Sequence changes in a minibinder against a Sphingomonas nucleotidyltransferase

The starting design was a 65-residue minibinder with no reliably predicted position on its target, a nucleotidyltransferase family protein from Sphingomonas. All structures and binding outcomes here are predictions, with no experimental measurements behind them.

Target sequence: MRVAVVLAAGRSRRFGRQNKLLARIGALSLIERTLAIARAAPVARVIVVTGHGRAAVTRAARGPRTTIVRARDHAEGMGASLRAALRALRPCERQMLLFLGDMPAVPPGMAGRLARALRAGDAGVRPAYRGRPGHPVLLRLPPPMVPKGDAGPGRGLAMRTVAGPRGCVQDIDTRQMLIRLAPKQSIVR

Starting binder: MSEERRRWVEVGDQYVPLDAEIEPIERLPDGVTVRARTPENFMVMFLTYEQLERLERALREARRR

This is the structural model for those sequences.
Amino acid sequence: MRVAVVLAAGRSRRFGRQNKLLARIGALSLIERTLAIARAAPVARVIVVTGHGRAAVTRAARGPRTTIVRARDHAEGMGASLRAALRALRPCERQMLLFLGDMPAVPPGMAGRLARALRAGDAGVRPAYRGRPGHPVLLRLPPPMVPKGDAGPGRGLAMRTVAGPRGCVQDIDTRQMLIRLAPKQSIVR
Amino acid sequence: MSEERRRWVEVGDQYVPLDAEIEPIERLPDGVTVRARTPENFMVMFLTYEQLERLERALREARRR
Repeated sequence: MRVAVVLAAGRSRRFGRQNKLLARIGALSLIERTLAIARAAPVARVIVVTGHGRAAVTRAARGPRTTIVRARDHAEGMGASLRAALRALRPCERQMLLFLGDMPAVPPGMAGRLARALRAGDAGVRPAYRGRPGHPVLLRLPPPMVPKGDAGPGRGLAMRTVAGPRGCVQDIDTRQMLIRLAPKQSIVR
Repeated sequence: MSEERRRWVEVGDQYVPLDAEIEPIERLPDGVTVRARTPENFMVMFLTYEQLERLERALREARRR
């Protein structure tokens, strides 16, 4: 059984005092857009990992097939968030699709392509754009190791890559990047 | 911690450990946000009121056995 995990515990230092995941692109916040992608993926349910004291993100993430877990206060970084998600898994949940909450441009079909590309012996599959590894990341569970600190998933693992577009490596770090992703008038058909 | 010892109850599309303590934290017209706490986990989920009733019943039954 496959589960989506959305990491929403990161800091938004370049976004000022506001949590960037609550910033809007059109009618939806970043976290709502990422969750729509994760919920449409071929997964049984979604786990959202939040930081301590993130009530607004928790409210925005509320929805069907969704469980919100909190990373522990004294544990920080991607490894701590990943461990929080792993503790919330059922034994039958043997694959994880890992999403970052600040990457709203991941193509809706990317998760399905990753699921189809997984082969025996692979620890996981991820997209790459111009040699840069991206998201979402598909991982077999339990993983052979959980990365420490801010090291990303798949480091030191037998990872398969597939070609993916820029949206797989495009995180939102500033308000100007948010403006570029805002819906634009079509040039007419 | 052994995964064979942890038992889960399924309520709608949510999964809750049988050793969880359940606390409502926000009541809404269509349901309730609950906190499920175990020694290992801190989870938040949304349940309809029907789902909350089913969950509370399932936990009571598991604890009686």

Each mutant was made from, and compared with, the best design so far, called the reference. All mutations were in the binder.

1. D13S was predicted to weaken binding. It replaced a negatively charged loop residue with a small, neutral one. Neither version settled convincingly on the target, so no contact could explain the difference.

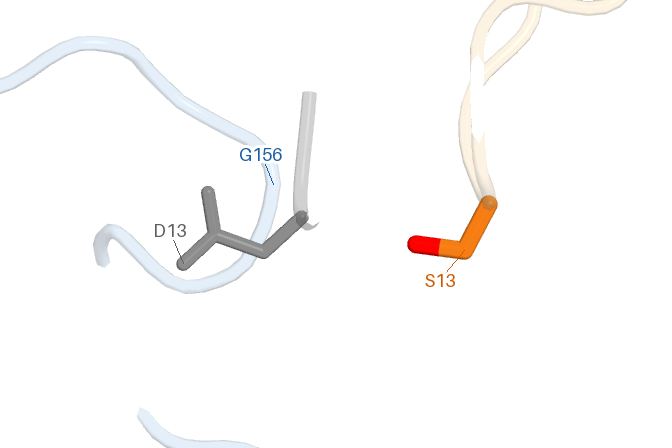
D13S near target Gly156, with the old binder overlaid on the new pose, the old side chain in gray, the new one in orange and the target in blue. Throughout, dashed lines are the polar contacts of just the one model drawn; the text goes by what most predictions agree on, which may be fewer bonds.

2. Y15K+F46D lowered predicted affinity. Aromatic residues on the binder's second and fifth strands both became charged. The binder's placement remained uncertain, and the effects of the two mutations could not be separated.

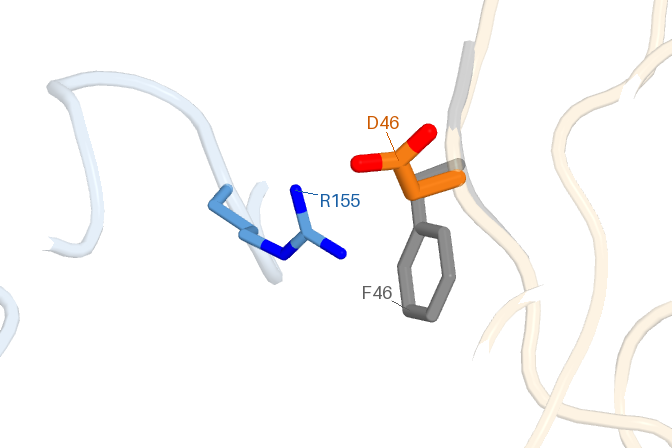
F46D and target Arg155, with the old binder overlaid on the new pose.

3. With N41I, predicted affinity rose sharply. The binder now took up a well-defined position, with Ile41, on its fifth strand, resting against Arg87 in a target helix. Arginine has a hydrocarbon stretch beneath its charged tip, which probably suited isoleucine better than polar asparagine. This mutant became the reference.

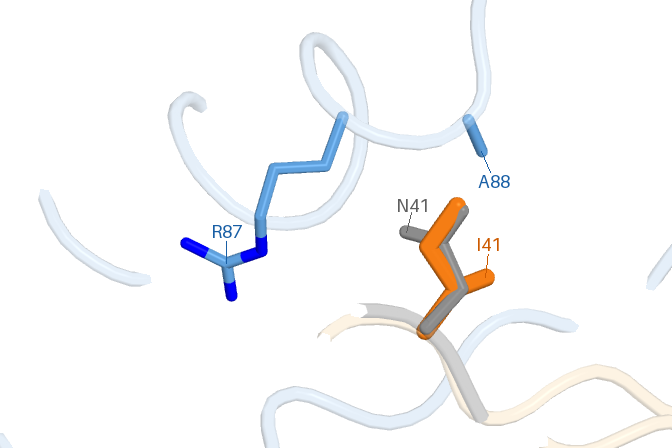
N41I beside target Arg87 and Ala88.

4. Q14V+E26V was predicted to weaken binding greatly. In the reference, Gln14 on the second strand hydrogen-bonded to target Thr67 and the backbone of Thr66, while Glu26 on the third formed salt bridges with target Arg59 and Arg62. Valine side chains can do neither job, and the mutant had no dependable pose. Either loss, or both, could have been responsible.

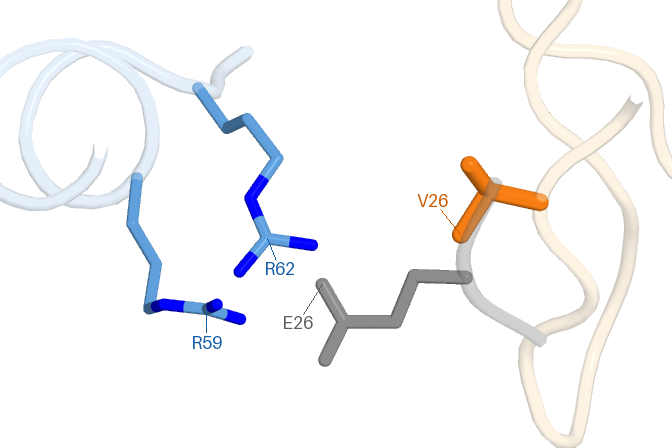
E26V with target Arg59 and Arg62, the mutant overlaid on the earlier pose.

5. F42E raised predicted affinity. Phe42, on the fifth strand, had lain against target Arg70 and shared a backbone hydrogen bond with it. Glu42 kept both contacts and added a salt bridge to the same arginine, the likely source of the gain. The mutation was carried forward.

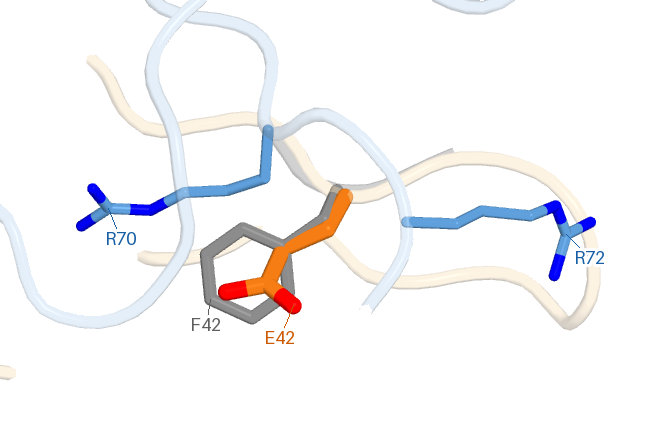
F42E beside target Arg70 and Arg72.

6. Predicted affinity fell with M45Q. Met45, on the fifth strand, had only grazed target Thr67, whereas Gln45 pressed against it and made a hydrogen bond. Elsewhere, binder Tyr15 gained a hydrogen bond to target Arg90, and binder Glu40 lost a backbone hydrogen bond to target Arg87. These exchanges did not clearly explain the result, but they showed that added contacts need not improve a design.

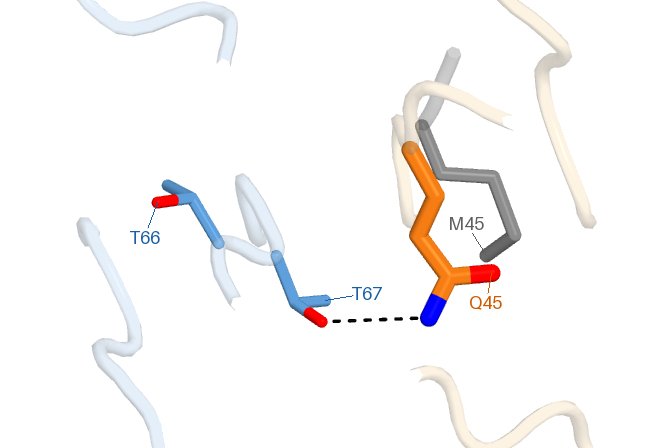
M45Q with target Thr66 and Thr67.

7. D13F made predicted affinity much lower. From its loop, Asp13 had leaned on target Arg65 and hydrogen-bonded to its backbone. A phenylalanine ring cannot supply that bond, which may be why the binder could no longer be placed reliably.

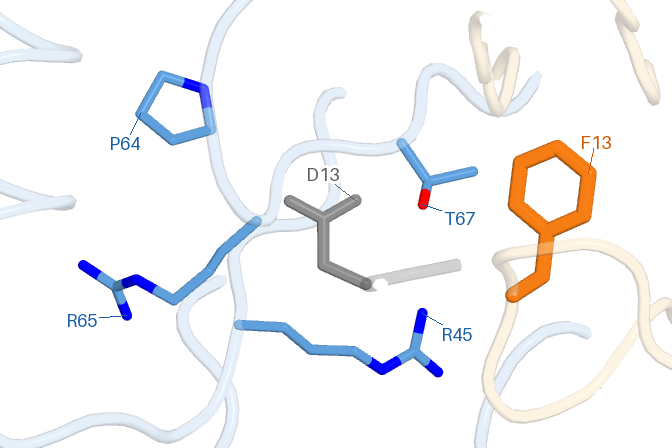
D13F with target Arg45, Pro64, Arg65 and Thr67, the mutant overlaid on the earlier pose.

8. Y15E brought a steep fall in predicted affinity. Tyr15, on the second strand, had nestled against target Arg45 and Arg90, and with glutamate the pose became uncertain. Although an acid can pair with arginine, this spot seemed to need the broad face of a ring.

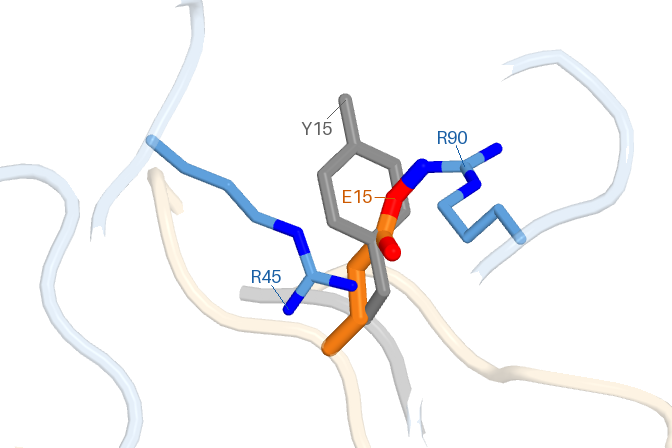
Y15E beside target Arg45 and Arg90.

9. E42R was predicted to weaken binding severely. It replaced the salt-bridge partner of target Arg70 with another positive charge, and no clear pose remained. Repulsion was a plausible cause, and it fitted the order at this position: negative glutamate first, neutral phenylalanine next, positive arginine last.

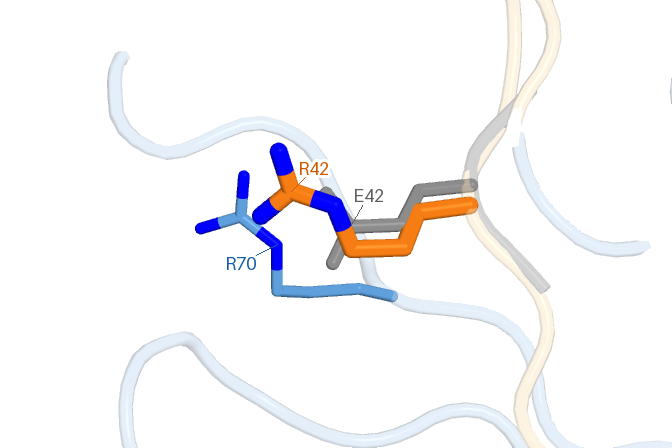
E42R next to target Arg70.

10. Y15F left predicted affinity about the same. Phe15 lay against target Arg45 and Arg90 just as tyrosine had, suggesting that the ring mattered and the hydroxyl was dispensable. The reference kept Tyr15.

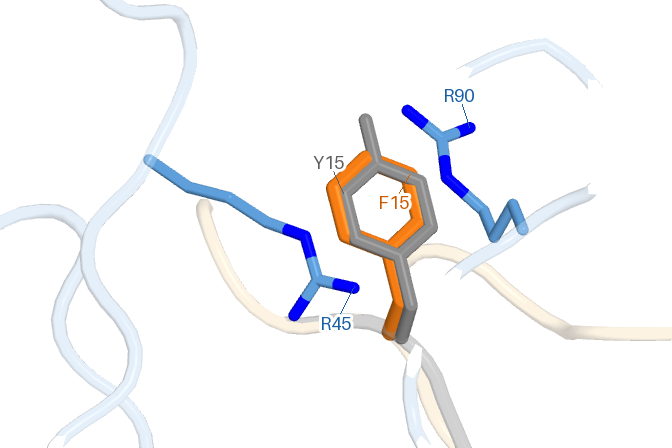
Y15F with target Arg45 and Arg90.

11. With D13Y, predicted affinity dropped sharply. The hydrogen bond from Asp13 to the backbone of target Arg65 gave way to an unresolved interface. Tyrosine's hydroxyl evidently could not stand in for the acid, perhaps because the bulky ring holds it too far out.

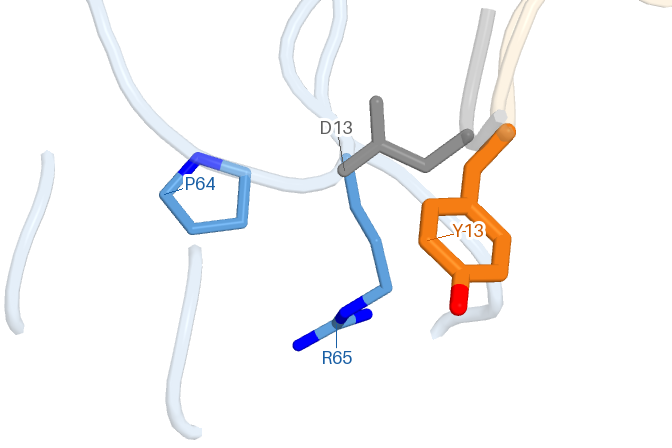
D13Y near target Pro64 and Arg65.

12. Predicted affinity was far lower for Y15D. The ring that had met target Arg45 and Arg90 was gone, and the binder lacked a stable predicted position. Both acids had now fared poorly where phenylalanine was tolerated, strengthening the case for aromatic packing over charge pairing here.

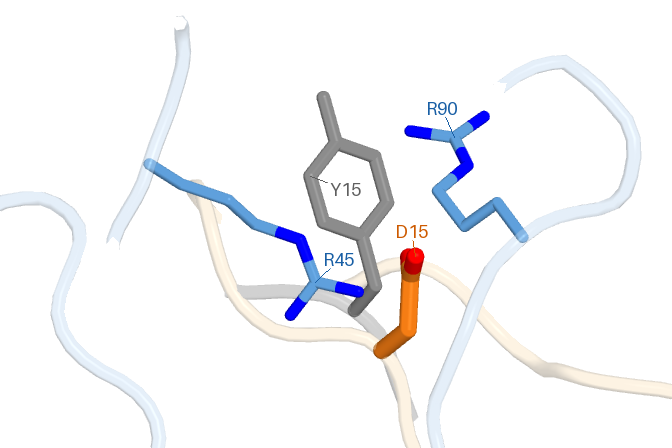
Y15D alongside target Arg45 and Arg90.

13. Q14M was predicted to weaken binding substantially. Methionine is close to glutamine in size but lacks the amide that had bonded to target Thr67 and the Thr66 backbone. This single change left the pose in doubt, which pointed to those hydrogen bonds as an anchor.

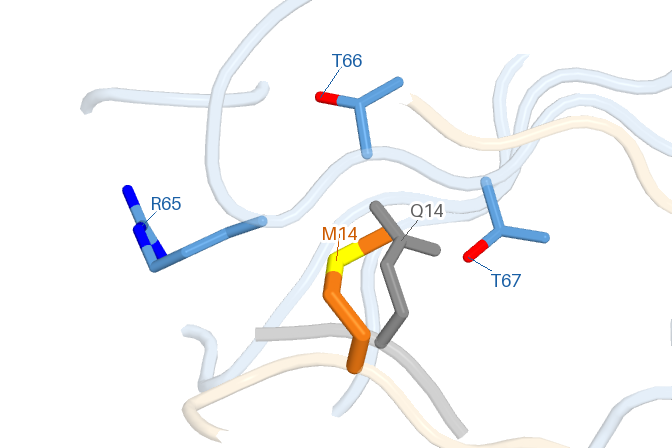
Q14M with target Arg65, Thr66 and Thr67.

14. T33W+I41V was predicted to strengthen binding. Thr33, on the fourth strand, had made no consistent contact, while the much larger Trp33 reached target Thr58, Arg62 and Ile68. Val41 touched target Arg87 and Ala88, as Ile41 did in the reference. The new tryptophan packing was a reasonable explanation, but neither mutation was tested alone, so the credit belonged to the pair. Both entered the reference.

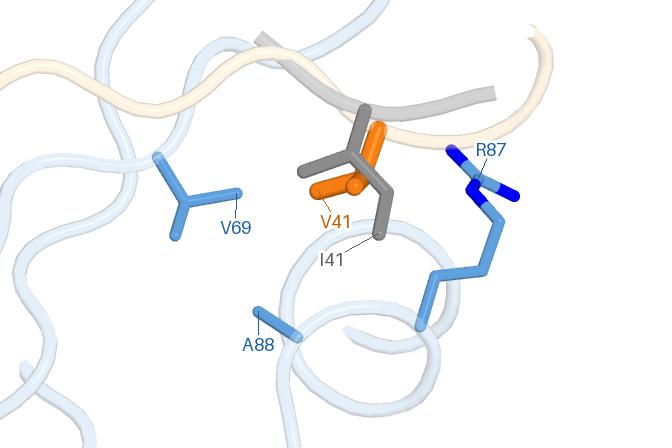
I41V near target Val69, Arg87 and Ala88.

15. V44F made little difference to predicted affinity. This fifth-strand residue kept its backbone hydrogen bond with target Ile68, while its side chain traded contact with Ile68 for contact with target Arg70. The preserved backbone pairing may explain the tolerance. Val44 stayed.

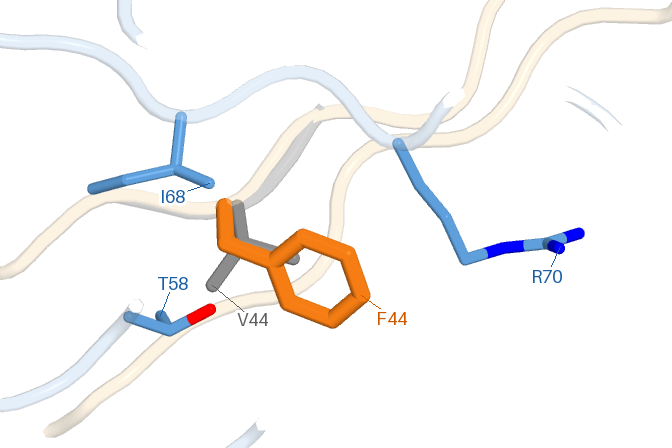
V44F with target Thr58, Ile68 and Arg70.

16. Q14Y lowered predicted affinity by a wide margin. Gln14 had still been bonded to target Thr66 and Thr67, and with tyrosine no trustworthy pose emerged. Like valine and methionine, tyrosine apparently could not reproduce the amide's hydrogen bonds.

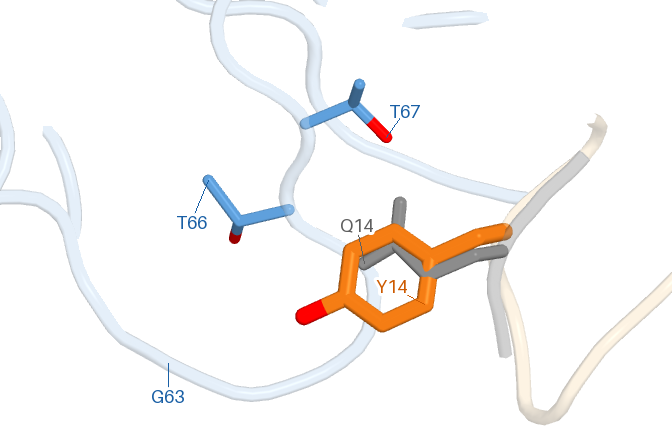
Q14Y with target Gly63, Thr66 and Thr67, the mutant overlaid on the earlier pose.

17. R6W was predicted to weaken binding. Neither residue at this position in the binder's first helix made lasting contact with the target. Farther away, binder Val41 lost its packing against target Ala88, as did binder Val44 against target Ile68. The effect may have been indirect, and the contacts left its cause unclear.

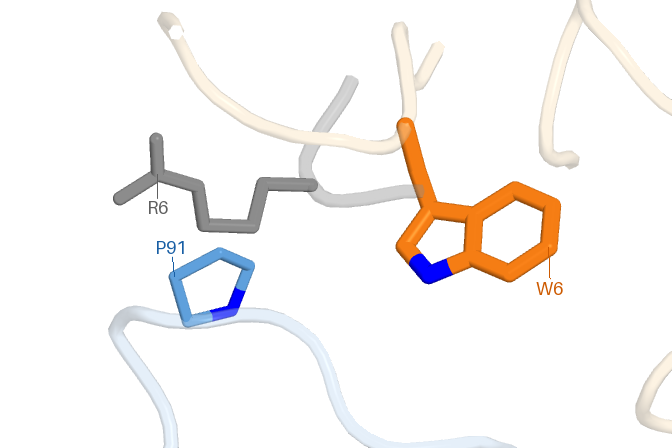
R6W and target Pro91.

18. Predicted affinity was essentially unchanged by D30E. The longer acid kept this loop's salt bridge with target Arg62 and added some packing against it, while binder Val44 lost its packing against target Ile68. Either acid seemed adequate, and Asp30 was retained.

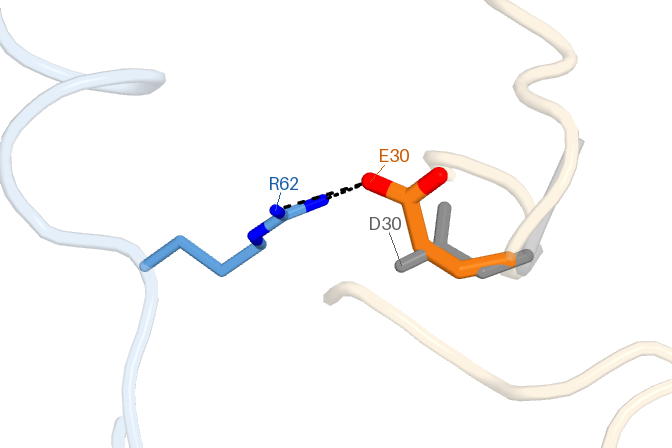
D30E next to target Arg62.

The best design overall was mutant 14, which carried T33W+N41V+F42E relative to the start. Its predicted affinity was far higher than the starting design's, and its interface was modelled with confidence.

Final binder: MSEERRRWVEVGDQYVPLDAEIEPIERLPDGVWVRARTPEVEMVMFLTYEQLERLERALREARRR

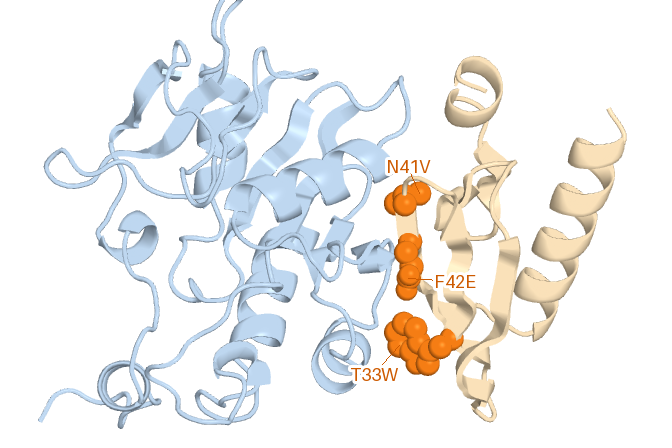
The final complex, with the target in pale blue, the binder in pale orange and the side chains that differ from the start as orange spheres.

Taken together, the predictions favored a binder whose fifth strand paired with a target strand, through backbone hydrogen bonds from binder positions 42 and 44 to target Arg70 and Ile68. Position 41 did well with a branched hydrophobic side chain against target Arg87 and Ala88, and position 44 accepted valine or phenylalanine. Glutamate was the best residue tried at 42, although its salt bridge was not seen in the final model.

Around that strand, the predictions favored aspartate at binder position 13 and glutamine at 14 for hydrogen bonds to target residues 65 to 67, and an aromatic ring at 15 against target Arg45 and Arg90. Binder Trp33, favored together with Val41, added packing, while acids at 26 and 30 paired with target Arg59 and Arg62. Binder Trp8, Met43 and Phe46 also lined the interface but were never tested individually.

The changes to avoid, by these predictions, were serine or a ring at 13, loss of the amide at 14, an acid at 15, arginine at 42, glutamine at 45 and tryptophan at 6. On this arginine-rich surface, negative charge suited only certain spots, and other arginines were well served by a ring or a hydrophobic side chain lying against them.